Computed effects of paired replacements in a nanobody against the PTS sugar transporter subunit IIA from Calditrichota

The most distinctive residue of this site is a histidine on a strand, flanked by an arginine from a helix and by a mostly greasy patch of loop residues. The target is a PTS sugar transporter subunit IIA from Calditrichota, a family whose IIA domains carry a phosphoryl group on a conserved histidine. Structures and outcomes alike are computed, not measured: each effect on binding is inferred from how a structure prediction model rates the modelled interface.

Target sequence: MRLTDVLKKELVDISLKGTTRDNCIKELISKLKSAEGIKNSNSIFDAVLEREKIMTTGVGNGIAIPHCKHTDSPKFSVCLGINSDGVDFQSIDKKPVNIIFLLVGPENNPGLHIKLLSRISRLMSNEELRGQLLACKSAEEAFNFIQEEENYFFEID

Starting nanobody sequence: QVQLVESGGGLVQTGDSLRLSCAASGRLFSDLSMGWFRQAPGKERELVAAIWWVPGGTYYADFAKGRFTISRDNAKNMLYLRMSSLKPEDTAVYYCAATDGDFFDPPWEDLEYWGQGTQVTVSS

Predicted complex (target, then binder):
Amino acid sequence: MRLTDVLKKELVDISLKGTTRDNCIKELISKLKSAEGIKNSNSIFDAVLEREKIMTTGVGNGIAIPHCKHTDSPKFSVCLGINSDGVDFQSIDKKPVNIIFLLVGPENNPGLHIKLLSRISRLMSNEELRGQLLACKSAEEAFNFIQEEENYFFEID
Amino acid sequence: QVQLVESGGGLVQTGDSLRLSCAASGRLFSDLSMGWFRQAPGKERELVAAIWWVPGGTYYADFAKGRFTISRDNAKNMLYLRMSSLKPEDTAVYYCAATDGDFFDPPWEDLEYWGQGTQVTVSS
Repeated sequence: MRLTDVLKKELVDISLKGTTRDNCIKELISKLKSAEGIKNSNSIFDAVLEREKIMTTGVGNGIAIPHCKHTDSPKFSVCLGINSDGVDFQSIDKKPVNIIFLLVGPENNPGLHIKLLSRISRLMSNEELRGQLLACKSAEEAFNFIQEEENYFFEID
Repeated sequence: QVQLVESGGGLVQTGDSLRLSCAASGRLFSDLSMGWFRQAPGKERELVAAIWWVPGGTYYADFAKGRFTISRDNAKNMLYLRMSSLKPEDTAVYYCAATDGDFFDPPWEDLEYWGQGTQVTVSS
């Protein structure tokens, strides 16, 4: 399974409005609810916040990957949000976060959770890709940059 | 396959410093996220500190902040934990752990690679 199998153009928001971590996560969950028909979004939000309390998902370089496993998410979904002003995630490098990937999926496939988290982290290690995402003018453009980098990764492997 | 071997444990006194080492073999060290865990008798294994492959990415448990420093030397394939101001409650077996995933994520027992452990005993 590839990241672009679960991240779709309609799950990309290149202009998040939230000024706090929690509000940005809420915006992304709202986008997931609208696009995927998730019924129990408040329970999913609570689960994402519970995970964040264990250890920040602000992993450095302006990236955060808030996530949870939840019975109300029967399939994997990824939302991408970009906030050019930056949001405090209490990141491990103590810098603001500009690029946020929300990952939600079922509890019965923990191995795929780890693989998707690792795929996102690997793609976001590319400084050029991060710069391209920050400069995007549309959700489609952002999605295409991610898809192109993921296709290159597969061709090498 | 990654093999991890810890060293540097021992018996020390309260207030002493100690440096633990973890040698990694079998794969490119720079592709791994790694960390130190500890387990006292009758307690669950707990994260002490972690280092991501992402530059500047380190994490410390609250009890370790200000006292412990994680570092690594990619050229030598070595992970280190410098412990200072040691207390009796730091007595535990210390484990080096690593994952092929670029992201350290609980539950910790799911991490792919673990060392044998090295005993640290801090006397009063």

Residues are numbered sequentially along each chain. The histidine is the target's His67, and the arginine is its Arg51. In the starting design, the binder's Asp105, in CDR3, forms a salt bridge with Arg51 and a hydrogen bond to His67. Its CDR3 neighbours Phe103 and Pro106 pack on the target's Thr57, Val59 and His67, and on Arg51 and Ile54, respectively. In CDR2, Trp52 packs on the target's Met55 and Ile92, while Trp53 lies against Ser121, Arg122 and Ser125. Each variant below carries two replacements and is compared with the parent, the best design so far.

The first variant is Tyr59Phe/Trp108Arg. In the parent, Tyr59 in CDR2 and Trp108 in CDR3 both pack on the target's Met55. The variant is predicted to bind more weakly, and the parent stays. The model does not settle on a reliable placement, so no new contacts can be read. A likely factor is the exchange of a large aromatic ring for a charged chain beside hydrophobic Met55, though the loss of the tyrosine hydroxyl is not tested separately.

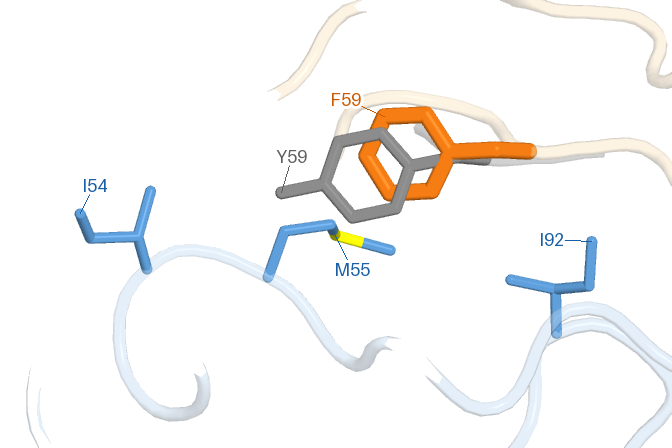
Tyr59Phe in the binder near the target's Ile54, Met55 and Ile92, with the old side chain gray, the new one orange and the target's residues blue. Throughout, dashed lines are the polar contacts of just the one model drawn; the text goes by what most predictions agree on, which may be fewer bonds.

The next variant is Asp31Arg/Asp102Ala. Asp31, in CDR1, has no steady contact with the target, whereas Asp102, in CDR3, forms a salt bridge with the target's Arg122. This variant is expected to be a stronger binder and becomes the parent. The new Arg31 packs on Arg122 despite their like charges, and Ala102 only grazes Ser121. The contacts do not explain the gain, since a salt bridge is given up and two positive charges are brought together.

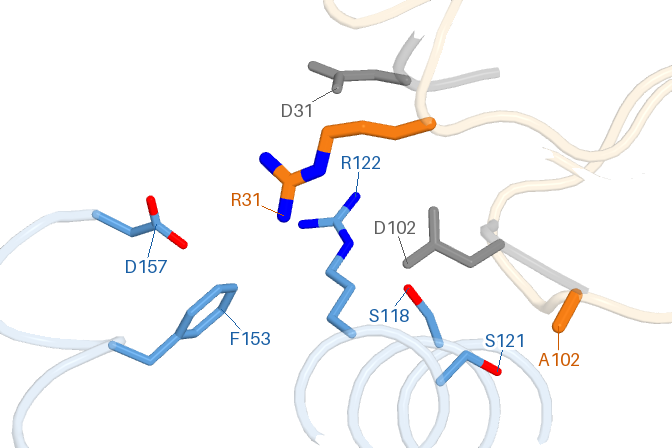
Asp31Arg and Asp102Ala in the binder near the target's Ser118, Ser121, Arg122, Phe153 and Asp157.

Gly57Lys/Phe104Met follows. Gly57, in CDR2, lightly touches the target's Ile92, and Phe104, in CDR3, makes slight contact with Arg51 and Met55. The variant is predicted to bind much more weakly, and the parent is kept. Its position on the target is too uncertain for contacts to be listed. One possible reason is that a long, charged lysine suits the space beside hydrophobic Ile92 less well than glycine does, but the loss of the phenylalanine ring could matter too.

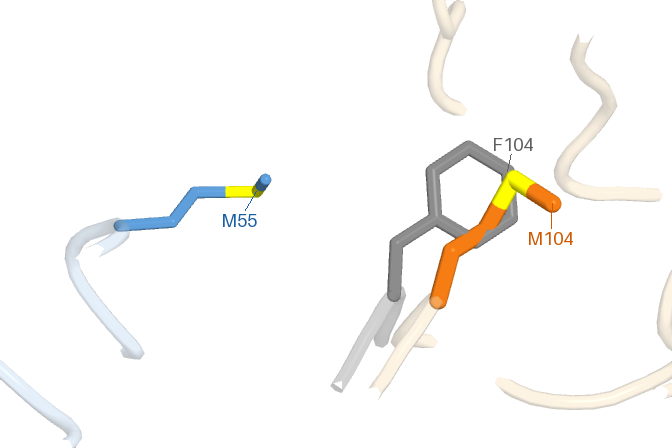
Phe104Met in the binder near the target's Met55.

In Asp100Gln/Asp105His, both replacements fall in CDR3. The backbone of Asp100 hydrogen-bonds to the target's Ser118; Asp105 holds the salt bridge with Arg51, the hydrogen bond to His67 and packing on both. The variant is expected to be a far weaker binder, so the parent is unchanged. The model gives no dependable arrangement to compare. Histidine lacks the full negative charge that pairs with Arg51, which probably contributes, though the change at position 100 is not separated from it.

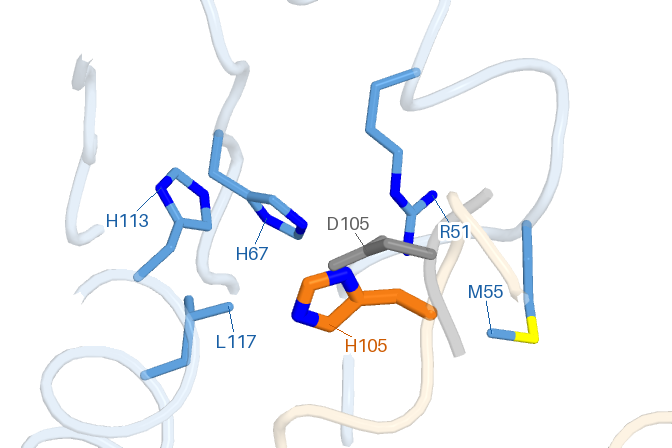
Asp105His in the binder, laid onto the earlier design's pose, near the target's Arg51, Met55, His67, His113 and Leu117.

Arg31Gln/Phe104Tyr alters CDR1 and CDR3 together. Arg31 packs on the target's Arg122, and Phe104 lightly meets Arg51 and Met55. Much weaker binding is predicted, and the parent carries forward. With no trustworthy placement of the variant, the contacts cannot say why: glutamine removes a charge that sat near a like charge, and tyrosine merely adds a hydroxyl to the ring.

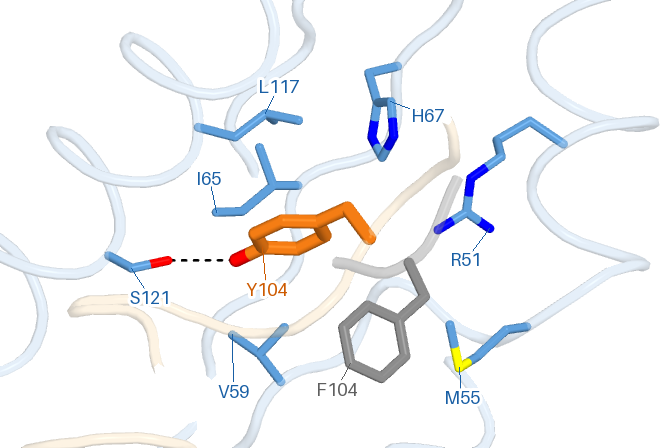
Phe104Tyr in the binder near the target's Arg51, Met55, Val59, Ile65, His67, Leu117 and Ser121.

Arg31Leu/Pro106Arg again replaces the arginine that packs on the target's Arg122, this time along with Pro106, which packs on Ile54. The variant is predicted to bind more weakly, and the parent remains. The binder shifts on the target. Leu31 makes only slight contact with Ser125, and Arg106 with Lys69, while the binder's Ala102 gains packing on Val59 and its Asp110 on Ile114. The loss of proline's hydrophobic contact with Ile54 is a plausible cost, but the two replacements are not separated.

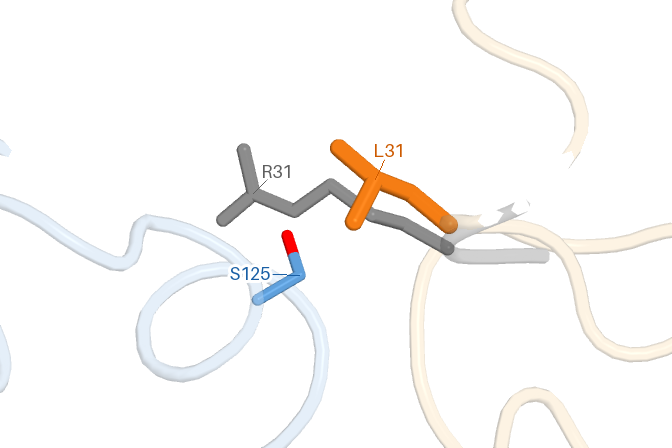
Arg31Leu in the binder near the target's Ser125, with the old binder laid onto the new pose.

The variant Gly101Ala/Phe104Tyr stays within CDR3. Gly101 brushes the target's Ile114, Leu117 and Ser118, and Phe104 skims Arg51 and Met55. This is expected to be a weaker binder than the parent, which is retained. Ala101 packs on Leu117 and Ser118 and adds a backbone hydrogen bond to Ser118, while Tyr104 only lightly touches Ile114. Elsewhere, the binder's Arg31 trades its packing on Arg122 for a hydrogen bond to Ser125, Ala102 gains packing on Val59 and a backbone hydrogen bond to Ser121, and Asp100 loses its backbone bond to Ser118. The added methyl group at 101 may push the loop into a less favorable arrangement.

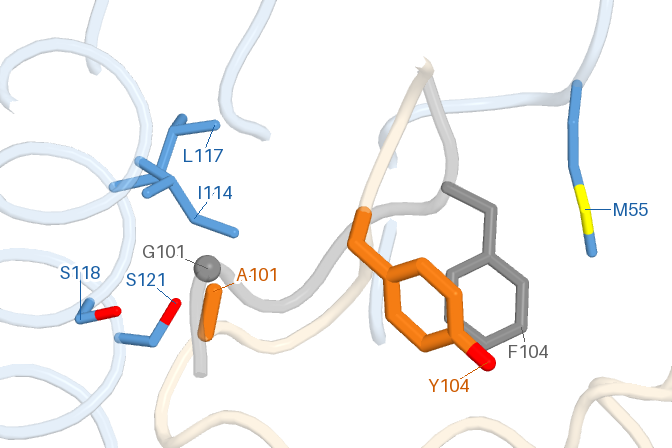
Gly101Ala and Phe104Tyr in the binder near the target's Met55, Ile114, Leu117, Ser118 and Ser121.

Arg31His/Pro106Glu pairs a smaller ring in CDR1 with an acid in CDR3. The parent's Arg31 packs on the target's Arg122 and its Pro106 on Ile54. Binding is predicted to be weaker, and the parent stands. His31 retains only a slight touch on Arg122, and Glu106 sits lightly by Lys69. Opposite charge near Lys69 does not rescue the variant; the lost packing on Ile54 and on Arg122 may both count.

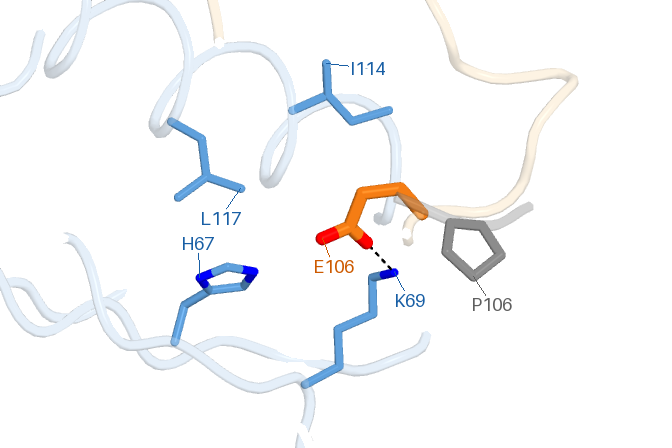
Pro106Glu in the binder near the target's His67, Lys69, Ile114 and Leu117, with the old binder laid onto the new pose.

Val54Leu/Leu111Ile exchanges one aliphatic side chain for another at each position. Val54, in CDR2, grazes the target's Val59 and Asn61; Leu111, in CDR3, has no steady contact. The variant is expected to be a stronger binder and becomes the new parent. Leu54 still only skims Val59, and Ile111 remains without a steady contact. Nothing in these contacts accounts for the improvement, and it cannot be assigned to either position.

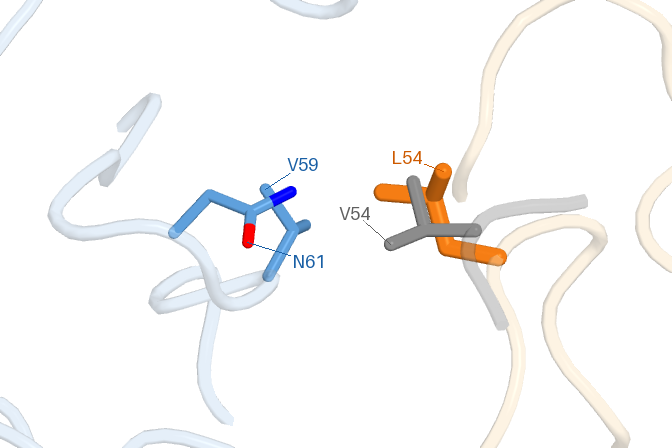
Val54Leu in the binder near the target's Val59 and Asn61.

Phe104Leu/Asp105Asn returns to the acid beside His67. Phe104 now lightly touches only Arg51, while Asp105 keeps its salt bridge with Arg51, its hydrogen bond to His67 and its packing on both. The variant is predicted to bind far more weakly, leaving the parent in place. Asn105 hydrogen-bonds to Arg51 and His67, and Leu104 barely reaches Met55. The binder's Pro106 gains packing on Arg51 and Trp108 on Met55, but Phe103 loses Thr57 and Leu117, and Asp110 loses the target's Pro110. Asparagine can hydrogen-bond but carries no charge, so the missing salt bridge is a likely part of the loss.

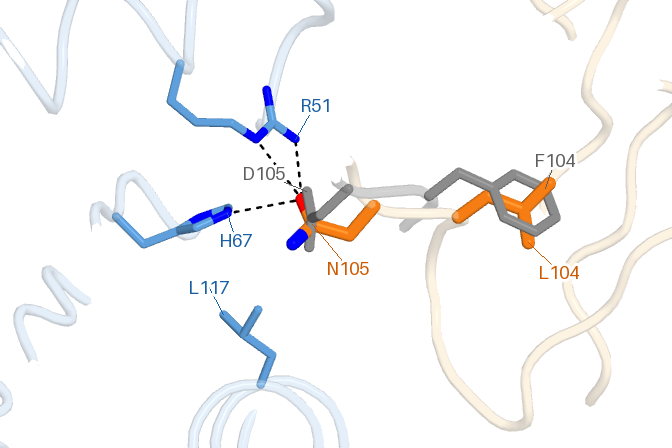
Phe104Leu and Asp105Asn in the binder near the target's Arg51, His67 and Leu117, with the old binder laid onto the new pose.

Gly56Thr/Asp105Glu keeps the acid but lengthens it. Gly56, in CDR2, lightly touches the target's Ile92, and Asp105 makes the same contacts with Arg51 and His67 as before. Weaker binding is predicted, and the parent is kept. Glu105 preserves the salt bridge and the hydrogen bond and also packs on His67, Ile114 and Leu117; Thr56 has no steady contact. The pose shifts, however: the binder's Phe103 loses Thr57 and His67, and a backbone hydrogen bond to Ser118 passes from Asp100 to Ala102. Leu54 gains packing on Arg122, and Pro55 on Val59. Glutamate's extra length may be what displaces the loop, although Gly56Thr could share in it.

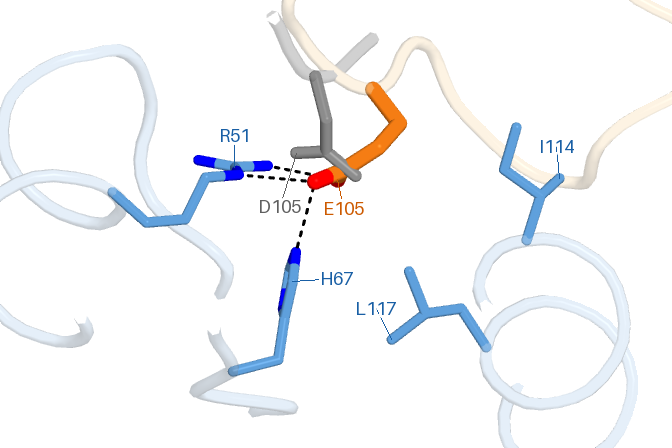
Asp105Glu in the binder near the target's Arg51, His67, Ile114 and Leu117.

Thr58Ala/Asp110Leu touches CDR2 and CDR3. Thr58 has no steady contact, whereas Asp110 forms a salt bridge with the target's Lys69 and packs on its Pro110. The variant is expected to bind more tightly and becomes the parent. Ala58 lightly touches Ile92, and Leu110 just reaches Lys69. The binder's Trp53 now packs on Val59 and hydrogen-bonds to the backbone of Ser121 and to Ser125. These new tryptophan contacts may outweigh the lost salt bridge, but which replacement brings them about is unresolved.

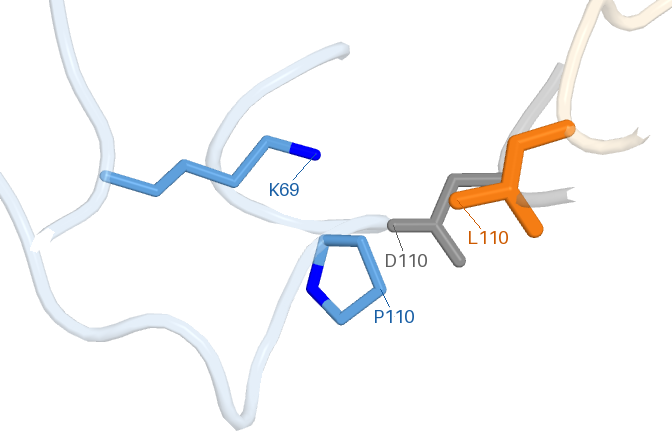
Asp110Leu in the binder near the target's Lys69 and Pro110.

Pro55Ala/Asp100Glu changes two residues that hydrogen-bond to the target. The backbone of Pro55, in CDR2, bonds to Asn61, while Asp100 reaches Ser118 through both its backbone and its side chain. The variant is predicted to bind far more weakly, and the parent holds. Ala55 packs on Gly60, and Glu100 keeps only the backbone bond. Leu54 gains packing on Val59 and a backbone bond to Asn61; Trp53 packs on Ser125 but loses Val59 and both hydrogen bonds. The longer glutamate probably fits Ser118 less well, though Pro55Ala may contribute.

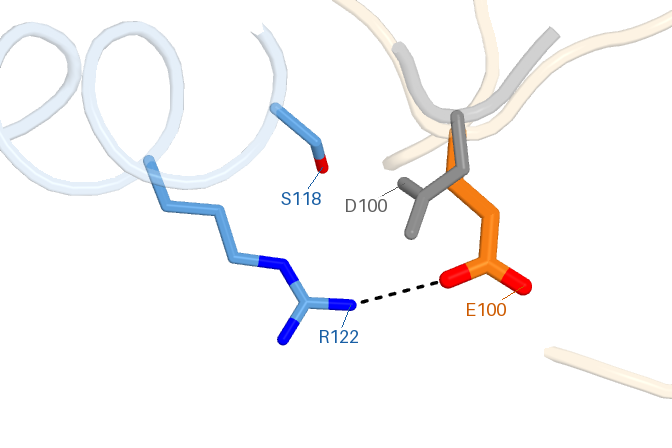
Asp100Glu in the binder near the target's Ser118 and Arg122.

Gly101Thr/Phe103Leu targets the center of CDR3. Gly101 skims the target's Ile114, Leu117 and Ser118; Phe103 packs on Thr57, Val59, Ile65, His67 and Leu117. A much weaker binder is expected, so the parent does not change. Thr101 packs on Leu117 and Ser118, but Leu103 keeps only Thr57 and Val59. The binder's Ala102 gains Val59 and a backbone bond to Ser121, and Trp53 gains packing on Ser125. Against that, Arg31 loses its packing on Arg122, and Trp53 loses Val59 and the backbone of Ser121. Leucine is smaller than phenylalanine and has no ring, which would fit its shorter reach.

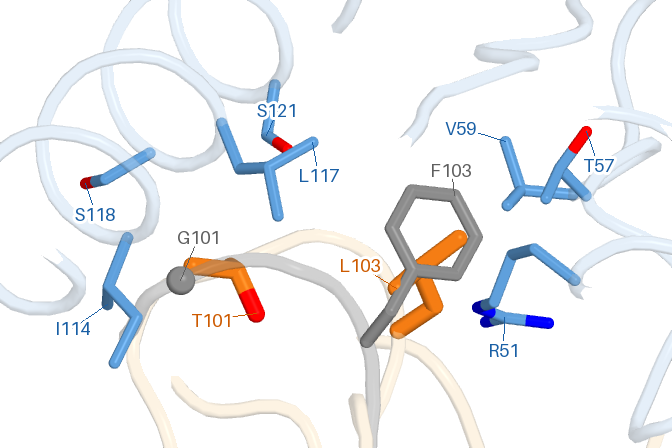
Gly101Thr and Phe103Leu in the binder near the target's Arg51, Thr57, Val59, Ile114, Leu117, Ser118 and Ser121.

Phe103Leu/Phe104Met removes two neighbouring rings. Phe103 has the broad packing just described, and Phe104 only lightly touches the target's Arg51 and Met55. Far weaker binding is predicted, with the parent retained. Leu103 packs on Val59 and Ile65 alone; Met104 has the same slight contacts as the phenylalanine. Ala102 gains Ser121, Leu110 gains the target's Pro110 and Trp53 gains Ser125, but Leu47 loses Met55, and Trp53 loses Val59 and the backbone of Ser121. The narrower packing at 103 is the clearest visible cost.

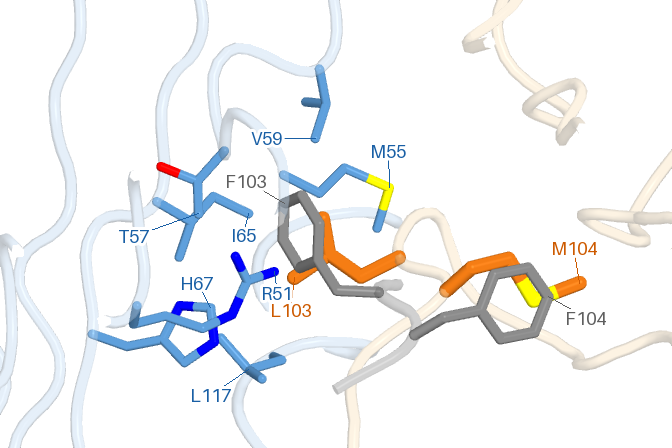
Phe103Leu and Phe104Met in the binder near the target's Arg51, Met55, Thr57, Val59, Ile65, His67 and Leu117.

Gly57Lys/Gly101Thr puts side chains on two glycines. Gly57 grazes the target's Ile92, and Gly101 brushes Ile114, Leu117 and Ser118. The variant is expected to be a much weaker binder, and the parent persists. Lys57 packs on Ile92 and Asp93, and Thr101 on Leu117 and Ser118. Ala102 gains Val59 and a backbone bond to Ser121, and Leu110 gains Pro110, yet Arg31 loses Arg122, and Trp53 loses Val59 and the backbone of Ser121. More contact at the replaced positions does not help here; the added bulk may disturb the neighbouring residues.

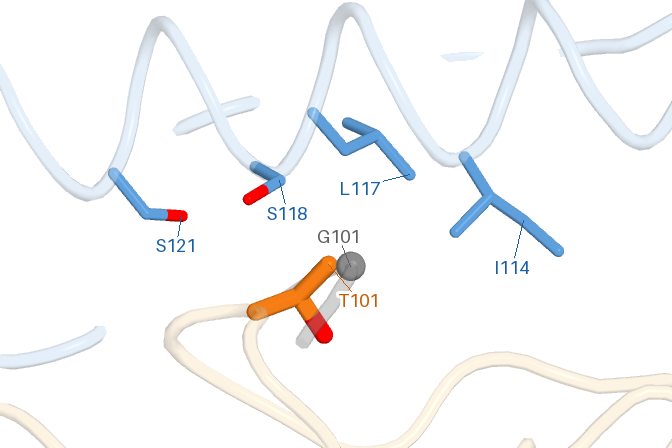
Gly101Thr in the binder near the target's Ile114, Leu117, Ser118 and Ser121.

Thr99Val/Asp100Glu modifies the start of CDR3. Thr99 has no steady contact, and Asp100 hydrogen-bonds to the target's Ser118 through backbone and side chain. Binding is predicted to be far weaker, and the parent remains. Val99 also lacks a steady contact, while Glu100 only brushes Ser118. Ala102 gains Ser118, Pro106 gains Arg51 and Trp53 packs on Ser125, but Trp53 loses Val59 and both of its hydrogen bonds. The lost bonding to Ser118 is a reasonable explanation, with Thr99Val's share unknown.

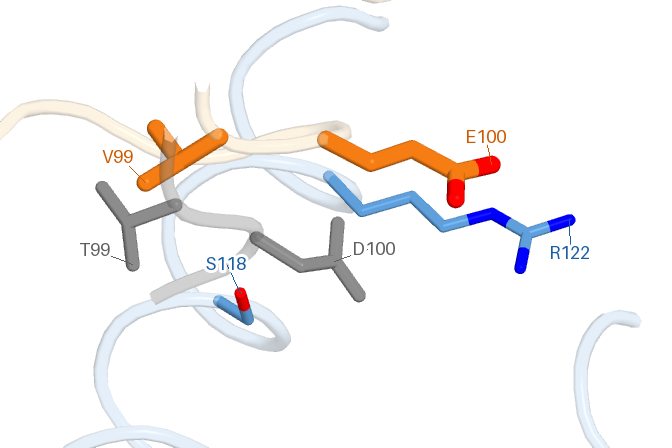
Thr99Val and Asp100Glu in the binder near the target's Ser118 and Arg122.

Pro55Ala/Thr99Val combines a residue whose backbone bonds to the target's Asn61 with one that has no steady contact. The variant is expected to be a much weaker binder, and the parent is not replaced. Ala55 packs on Gly60, and Val99 stays without contact. Leu54 takes up a backbone bond to Asn61, Leu110 packs on Pro110 and Trp53 on Ser125; Trp53 again loses Val59 and both hydrogen bonds. Alanine lacks proline's rigid ring, so a looser CDR2 loop is one possible cause.

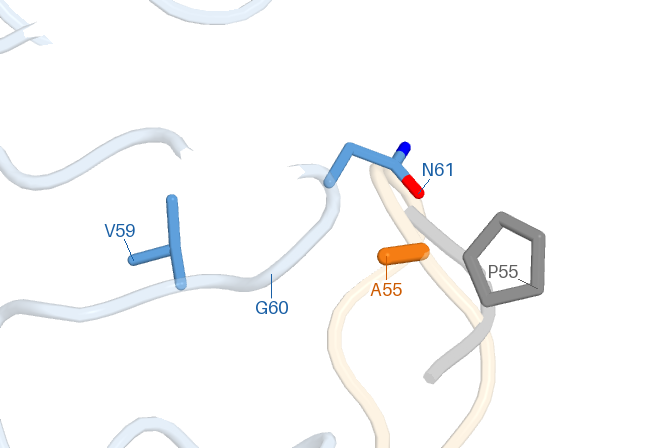
Pro55Ala in the binder near the target's Val59, Gly60 and Asn61.

The overall best design is therefore the parent established by Thr58Ala/Asp110Leu. It differs from the start by Asp31Arg, Val54Leu, Thr58Ala, Asp102Ala, Asp110Leu and Leu111Ile, and is predicted to bind much more tightly than the starting design.

Final nanobody sequence: QVQLVESGGGLVQTGDSLRLSCAASGRLFSRLSMGWFRQAPGKERELVAAIWWLPGGAYYADFAKGRFTISRDNAKNMLYLRMSSLKPEDTAVYYCAATDGAFFDPPWELIEYWGQGTQVTVSS

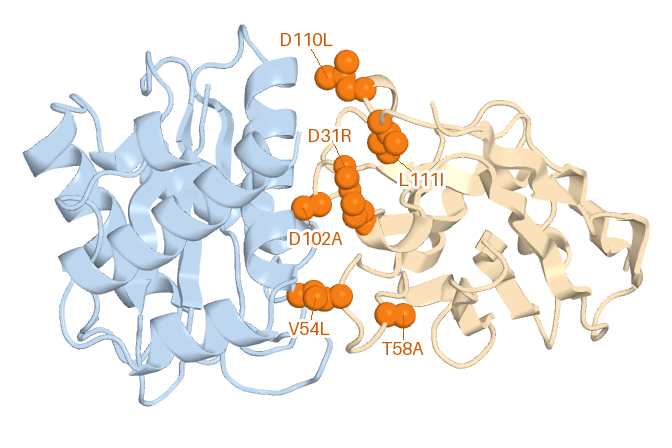
The whole final complex, with the target pale blue, the binder pale orange and the side chains that differ from the start shown as orange spheres.

For this target, the predictions favor a short acid at binder position 105, facing Arg51 and His67: histidine, asparagine and glutamate all fare worse, glutamate less severely. They favor phenylalanine at 103, whose ring spans Thr57, Val59, Ile65, His67 and Leu117, and aspartate at 100, beside Ser118. Proline at 106 suits Ile54 better than either charged residue tried. Phenylalanine at 104 and arginine at 31 also outlast every alternative, though their contacts explain this poorly. All these variants carry a second replacement, so each preference is provisional.

Trp53 is never replaced, but its contacts with Val59 and the backbone of Ser121 appear in the best design and vanish in every variant made from it, which makes them worth preserving. Pro55, Thr99 and Asp100 are also best left alone: every pairing of their replacements brings a large predicted loss, so the fault is unlikely to lie with just one. Side chains on Gly57 or Gly101 are best avoided, even when they add contacts. Finally, salt bridges are not equally valuable here. The one to Arg51 appears important, whereas those to Arg122 and Lys69 disappear in variants predicted to bind more tightly.